Changing a minibinder against antitoxin YezG

The target is antitoxin YezG from Lactobacillales.

Target sequence: MLENQLSQLFNDIANNVNRIIPVTWNDLYFNVELKEGDGEVLFYFNTKENPEKYIFSHDIPVIYDIPFSEYMDTFNQLMSISRNILEVLEDNNQPKWYAMVFIVKSRKQLKVEFDYTDWFASSFTSNQRLSFFKYKYLGEEPENNDLLQLFKEMEEYQNKS

Starting binder sequence: MKFKILSENASEVELPNNPITLYAYLAEDEEGNLHIAMIAVPKGEPIEKFKLSPEEIKKLLKK

Folding the sequences together gives this model.
């Protein structure tokens, strides 16, 4: 059953994230972009003690003194899990997604959003796409009109998909 | 009792080409690991007709 396969894969995401974050996290914002052999996984989290501060996943080894090999193994697993979600959904007649946002709020609410926009076919860079993710999901407002205009263009591109 | 149910209400996961809507419940095991149990509800039906009790959620997680 589709729900059982997705439950297991979402559990695998949550468990791998929980393993690499060495403190009790409160909110988790997981993002994966995926097309064929290309992809990137990242996430942000905060804690109850400092909910205004999001910690970037790629800073975890430095902040918490975690061996790089353990960090890399976890991210390889997160990428593999994400590819399996794509395959399971394709096997169930769902369209190919190019990005997935997996959100856990206060450890009580799950929100999963699939993005069918082919960002890899666009001229938007990985850094621009990360900035757009932080704007949409972490509430980071654009600092200037150039960024505001960029985000409007990215929204227009997403809406045409 | 191995699981603590965290969710008060199920969380919706929408899929575009599916006659069903997926809903998720969150639970925590004794080690603090997060567990997600999902149910399928026919599209357009109210979740209240399919809402699981804590005991039903725990039974689903043990599969």
């Amino acid at each position: 059953m589709l729900e059982n396969q997705l439950s297991q894969l979402f559990n695998d995401i949550a468990n791998n994230v929980n393993r690499i974050i060495p403190v009790t996290w409160n909110d988790l914002y997981f993002n994966v972009e995926l097309k064929e052999g290309d992809g990137e996984v990242l996430f942000y989290f905060n804690t109850k003690e400092n909910p205004e501060k999001y910690i970037f996943s790629h800073d975890i080894p430095v902040i918490y003194d975690i061996p790089f090999s353990e960090y890399m193994d976890t991210f390889n697993q997160l990428m593999s899990i994400s590819r399996n979600i794509l395959e399971v959904l394709e096997d169930n007649n769902q369209p190919k997604w190019y990005a997935m946002v997996f959100i856990v709020k206060s450890r009580k609410q799950l929100k999963v959003e699939f993005d069918y926009t082919d960002w890899f076919a666009s001229s938007f860079t990985s850094n621009q796409r990360l900035s757009f993710f932080k704007y949409k999901y972490l509430g980071e407002e654009p600092e200037n009109n150039d960024l505001l205009q960029l985000f409007k263009e990215m929204e227009e591109y997403q809406n045409k998909s | 009792m191995k699981f603590k149910i965290l969710s008060e209400n199920a969380s919706e996961v929408e899929l575009p080409n599916n006659p069903i809507t997926l809903y998720a419940y969150l639970a925590e095991d004794e080690e603090g690991n997060l567990h997600i149990a999902m149910i399928a509800v026919p599209k357009g039906e109210p979740i209240e007709k399919f809402k699981l009790s804590p005991e039903e959620i725990k039974k689903l997680l043990k599969k």

All structures and binding outcomes here are computed predictions, with no experimental measurements behind them.

1. Binder Asn9 has no steady target contact, while Leu34 rests against target Ala14 and Val104. Does Asn9→Glu + Leu34→Phe send predicted binding up, down, or neither? Up, and both changes are kept. Phe34 meets target Ala14, Asn18 and Trp25, and its backbone hydrogen-bonds to Asn15. Binder Glu9 finds no partner, so the ring's broader packing is the likelier cause.

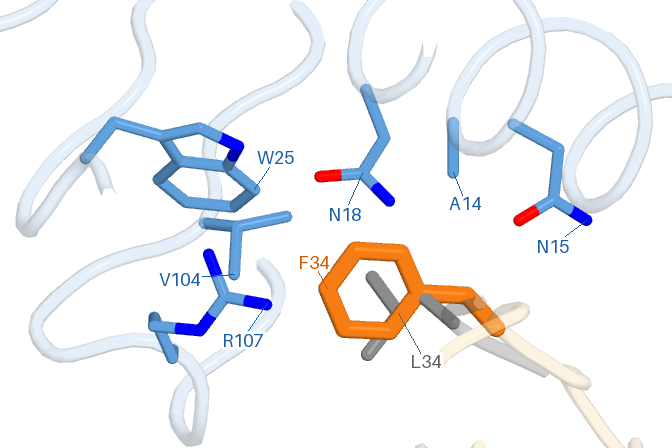
Leu34→Phe, with the old side chain gray, the new one orange, and target residues including Ala14, Asn18 and Trp25 blue. Here and below, any dashes link polar atoms that lie close in one sampled model; a bond that most other predictions lack is treated as absent in the text.

2. Binder Glu14 grazes target Phe114 and Tyr116, and binder Phe34 covers target Ala14, Asn18 and Trp25. Is Glu14→Ile + Phe34→Met predicted to improve on the best design so far? No, it is a step backward. Ile14 stays peripheral, while Met34 reaches target Val104 and Arg107 but leaves Asn15 and Asn18. A flexible chain may fit this patch less well than a ring.

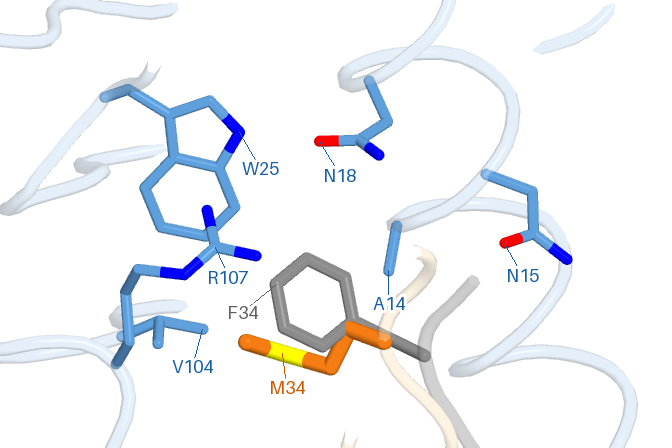
Phe34→Met among target Ala14, Asn18, Trp25, Val104 and Arg107.

3. Binder His35 and Ala40 only brush target Asn11 and Glu3, respectively. Is His35→Arg + Ala40→Thr neutral for predicted binding? Yes, roughly, and it is not kept. Arg35 remains marginal and Thr40 settles against target Glu3, but binder Glu8 loses its salt bridge to target Lys108. The gain and loss may cancel.

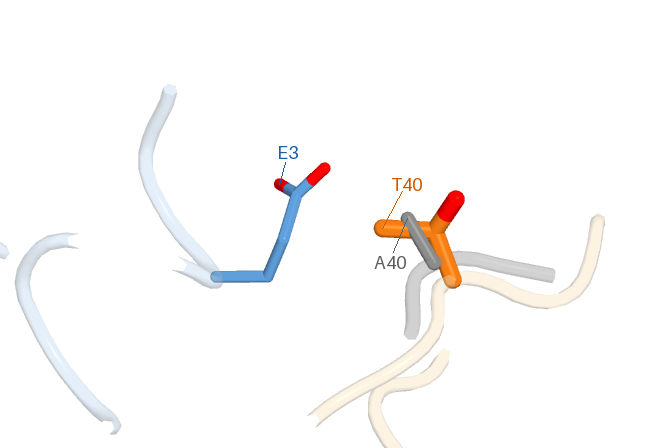
Ala40→Thr beside target Glu3.

4. Binder Leu22 touches target Leu2, and binder Phe34 lies on the target's Trp25 patch. Does Leu22→Tyr + Phe34→Tyr improve predicted binding? No, it makes it worse. Tyr22 adds contact with target Glu3 and Tyr34 hydrogen-bonds to target Arg107, but binder Ile36 loses its backbone bond to target Asn11. Accommodating the hydroxyls may cost more than they return.

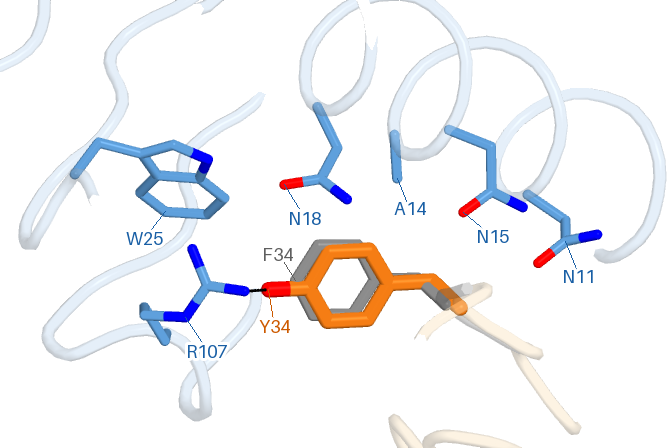
Phe34→Tyr with target Asn11, Ala14, Asn18, Trp25 and Arg107.

5. Binder Glu8 pairs with target Lys108, and binder Leu15 nestles against target Leu89, Gln94 and Phe114. Is the Glu8→Tyr + Leu15→Asn variant predicted to bind more tightly or more loosely than the best design so far? Far more loosely. Tyr8 has no steady partner and Asn15 only skims the surface. Losing both a salt bridge and hydrophobic packing probably explains the drop.

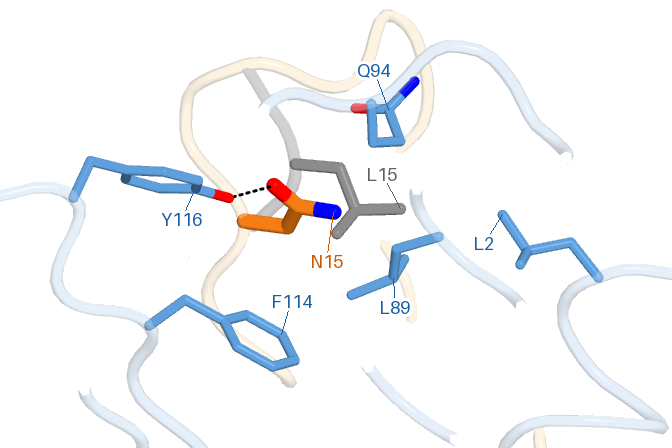
Leu15→Asn near target Leu89, Gln94, Phe114 and Tyr116.

6. Binder Leu15 sits by target Leu89 and Phe114, while binder Ile36 fits against target Phe10, Asn11, Phe102 and Leu110. Is predicted binding up, down, or flat with Leu15→His + Ile36→Gln? Sharply down. No reliable binding arrangement emerges, plausibly because both changes bring polar groups to largely hydrophobic surfaces.

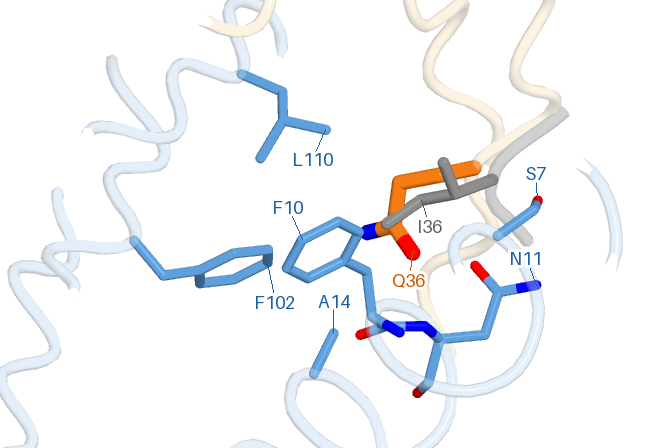
Ile36→Gln with target Phe10, Asn11, Phe102 and Leu110.

7. Binder Phe34 and Ile36 lie along the target helix bearing Phe10, Ala14 and Asn18. Is Phe34→Leu + Ile36→Leu expected to beat the best design so far? No, it falls behind. Leu34 loses target Asn15 and Asn18, and Leu36 loses the backbone bond to target Ser7 and the packing against Asn11. Shape appears to matter as well as hydrophobicity.

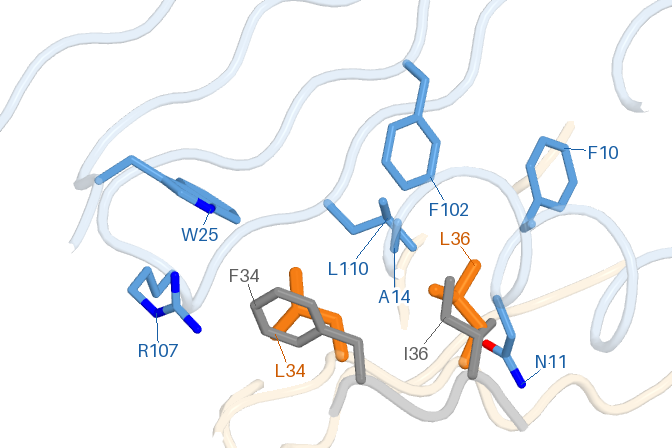
Phe34→Leu + Ile36→Leu against target Phe10, Asn11, Ala14, Trp25 and Leu110.

8. Binder Pro16 leans on target Pro95 and Tyr116, and binder Leu26 on target Lys108. Is Pro16→Asp + Leu26→Asn neutral as far as modelled binding goes? No, it is strongly detrimental. Hydrogen bonds to target Tyr116 and Lys108 replace the packing, the binder shifts, and its Ser11 lets go of target Leu110. The nonpolar contacts may have helped hold it in place.

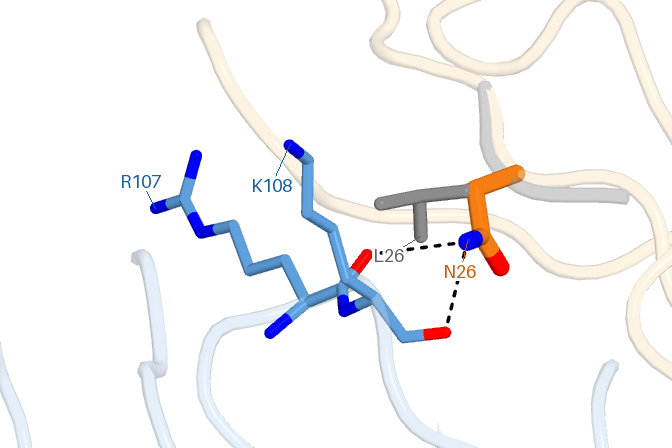
Leu26→Asn near target Arg107 and Lys108, with the old binder laid onto the new pose.

9. Binder Pro16 contacts target Pro95 and Tyr116, and binder Ile36 occupies the site by target Phe10 and Leu110. Does Pro16→Phe + Ile36→Trp improve computed binding? No, it makes it far worse. The binder cannot be placed with confidence, so there are no contacts to interpret, though the rings may simply be too bulky.

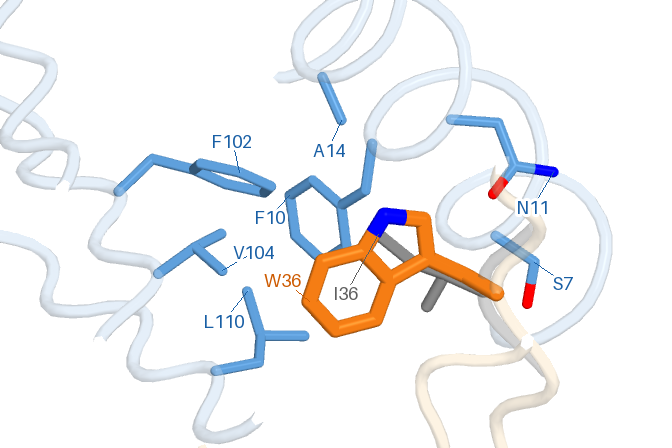
Ile36→Trp near target Phe10, Phe102 and Leu110, with the variant laid onto the earlier design's pose.

10. Binder Leu6 lightly touches target Arg107 and Lys108, while binder Met38 lies across target Glu3, Leu6, Ser7 and Phe10. Is Leu6→Lys + Met38→Tyr predicted to give a tighter or a looser binder? Much looser, with no dependable pose. A rigid ring may not fit where methionine does, and lysine may be repelled by the nearby positive charges.

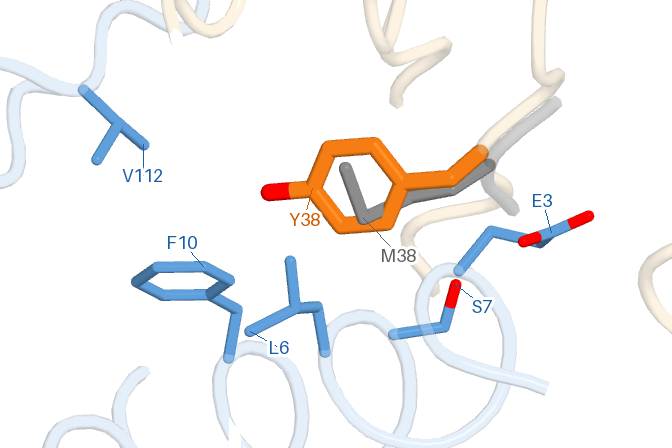
Met38→Tyr beside target Glu3, Leu6, Ser7 and Phe10.

11. Binder Ser7 grazes target Lys108, and binder Leu22 rests on target Leu2. Does predicted binding go up, go down, or stay flat with Ser7→Trp + Leu22→Val? It goes down. Neither new residue holds a steady contact, and the salt bridge to target Lys108 disappears. Valine may be too short, and tryptophan may disturb its loop.

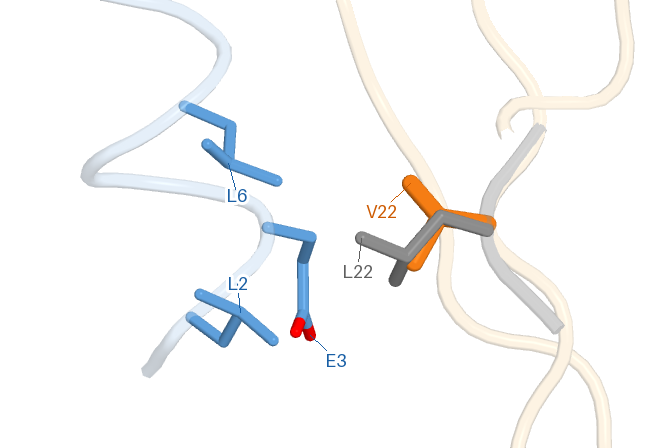
Leu22→Val near target Leu2, Glu3 and Leu6.

12. Binder Asn18 and Ala24 scarcely reach target Gln94 and Leu110, respectively. Is Asn18→Ser + Ala24→Asn predicted to improve on the best design so far? Yes, and both changes carry forward. Ser18 stays marginal, but Asn24 lies against target Leu110 and hydrogen-bonds to its backbone, while binder Ser7 gains a backbone-to-backbone bond with target Lys108. Better attachment to this target strand probably outweighs the contacts lost elsewhere.

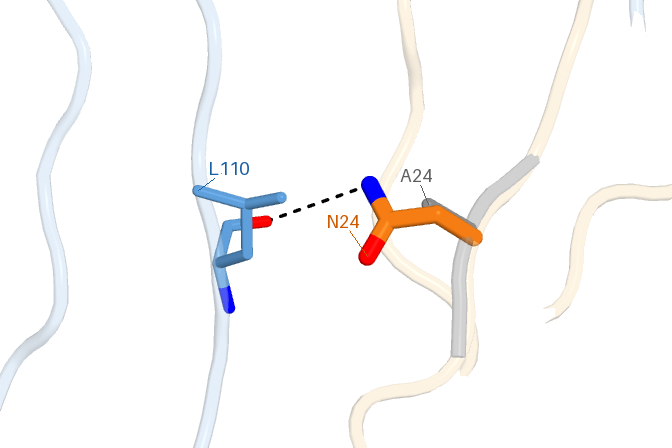
Ala24→Asn beside target Leu110.

13. Binder Asn17 hydrogen-bonds to the backbone of target Asn93 and, through its own backbone, to target Gln94, which binder Ser18 brushes. Is Asn17→Tyr + Ser18→Arg neutral for predicted binding? No, it is detrimental. Tyr17 lies on target Gln94 and Pro95, and Arg18 reaches target Leu2 and Asn92 and forms a salt bridge with Glu3. However, the Asn93 bond is gone and the binder shifts, which may outweigh those gains.

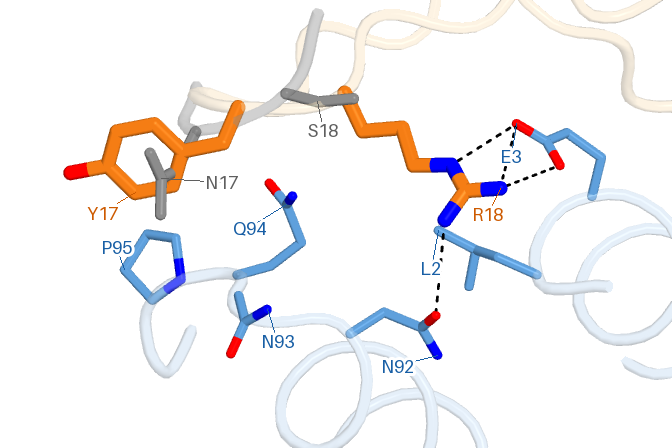
Asn17→Tyr + Ser18→Arg with target Glu3, Asn92, Asn93, Gln94 and Pro95.

14. Binder Ser7 hydrogen-bonds to the backbone of target Lys108, and binder Leu26 touches target Gln109. Does Ser7→Trp + Leu26→His improve modelled binding? No, it makes it much worse. Both new rings press against that target strand, and His26 bonds to the Lys108 backbone, but serine's bonds vanish. Extra bulk seems a poor substitute for close backbone pairing.

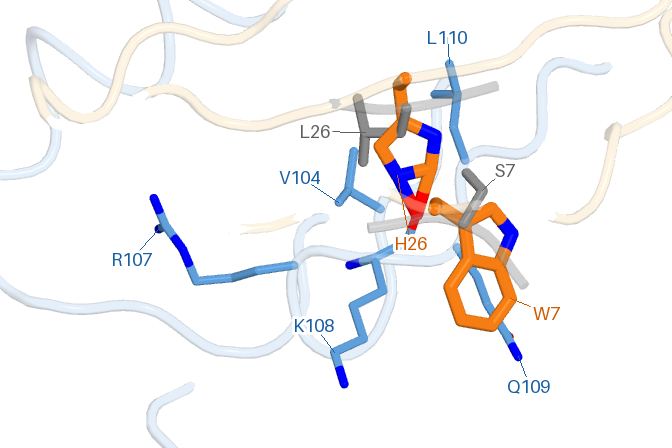
Ser7→Trp + Leu26→His along target Lys108, Gln109 and Leu110.

15. Binder Ile36 contacts target Phe10, Asn11 and Leu110, while binder Ala40 skims target Glu3. Relative to the best design so far, is Ile36→Val + Ala40→Pro predicted to bind more tightly or more loosely? More tightly, and both changes are kept. Val36 retains those contacts and adds packing and a backbone bond with target Ser7, while Pro40 rests on target Glu3. Either change may help seat the binder strand against the target helix.

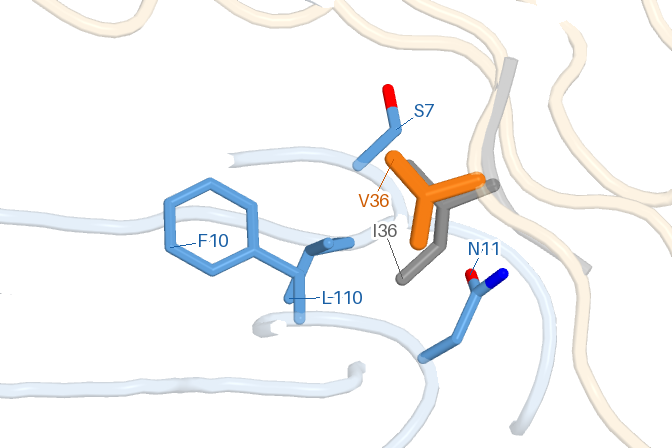
Ile36→Val among target Ser7, Phe10, Asn11 and Leu110.

16. Binder Asn24 bonds to the backbone of target Leu110, and binder Val36 meets target Ser7, Phe10, Asn11 and Leu110. Is predicted binding up, down, or flat with Asn24→Tyr + Val36→Leu? Far down. Tyr24 extends to target Val112, but Leu36 stops packing against target Ser7 and binder Pro40 leaves target Glu3. The larger side chains may spoil a close fit.

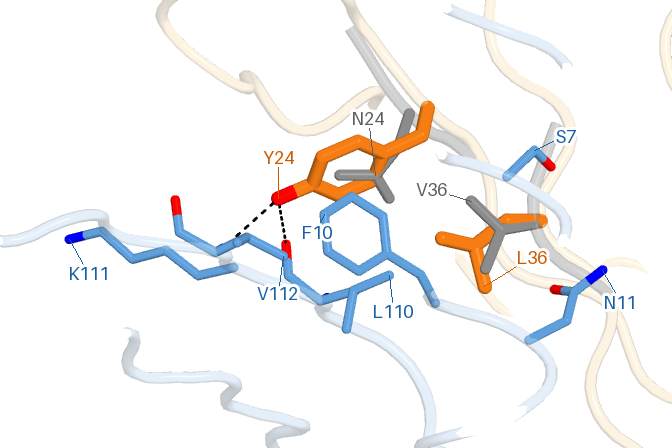
Asn24→Tyr + Val36→Leu with target Ser7, Phe10, Leu110 and Val112.

17. Binder Leu6 now rests on target Lys108, and binder Leu15 on target Gln94. Is Leu6→Phe + Leu15→Phe predicted to be an improvement? No, it is a large step backward. Phe15 gains target Leu6, Leu89 and Phe114, but binder Phe6 has no steady partner, and its loop loses polar contacts with target Lys108 and Gln109. Loosening that loop may be the larger effect.

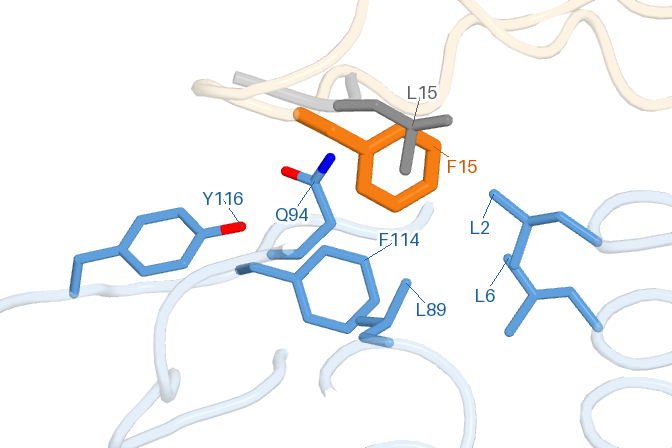
Leu15→Phe among target Leu6, Leu89, Gln94 and Phe114.

18. Binder Glu12 just reaches target Val112, while binder Val36 sits against target Ser7, Phe10, Asn11 and Leu110. Is Glu12→Phe + Val36→Thr neutral for computed binding? No, it is severely detrimental. Phe12 stays peripheral, and Thr36 hydrogen-bonds to target Ser7 and Asn11 but loses valine's packing. Since threonine and valine are similar in shape, polarity is the likely problem.

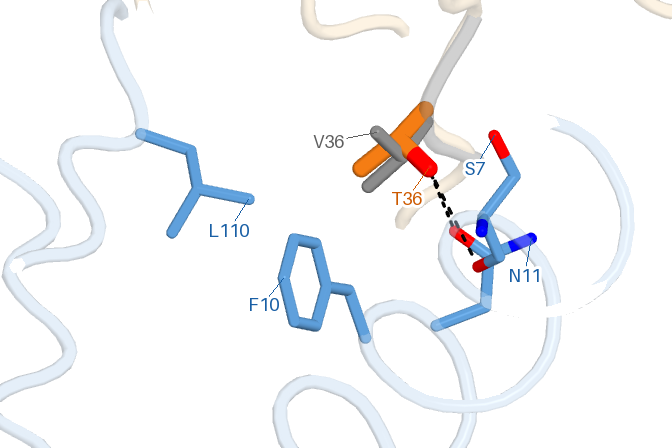
Val36→Thr beside target Ser7, Phe10, Asn11 and Leu110.

The best design overall is variant 15, which is predicted to bind far better than the start. It carries Asn9→Glu + Asn18→Ser + Ala24→Asn + Leu34→Phe + Ile36→Val + Ala40→Pro.

Final binder sequence: MKFKILSEEASEVELPNSPITLYNYLAEDEEGNFHVAMIPVPKGEPIEKFKLSPEEIKKLLKK

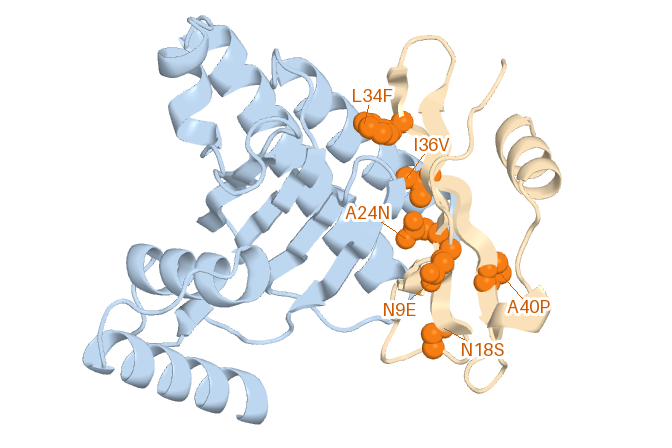
The final complex, with the target pale blue, the binder pale orange, and side chains that differ from the start as orange spheres.

Because the changes come in pairs, each position's preference is an inference. Along the target helix, the predictions favor a hydrophobic binder strand: Phe34 against target Ala14, Asn18 and nearby Trp25, compact Val36 against target Phe10 and neighboring Leu110, and flexible Met38 and then Pro40 toward target Glu3. They also favor small polar binder residues, Ser7, Ser11 and Asn24, that bond to the target backbone at Lys108 and Leu110. Binder Leu6, Glu8 and Leu26 support this grip at Lys108, while binder Leu15, Pro16 and Asn17 hold the target loop from Asn93 to Pro95.

The predictions disfavor variants with polar residues, leucine or tryptophan at binder position 36, replacements for Phe34 or Leu15, tryptophan at 7, or polar residues at 26. Added contacts alone are a poor guide, since several variants gain them, lose established ones, and are predicted to bind worse.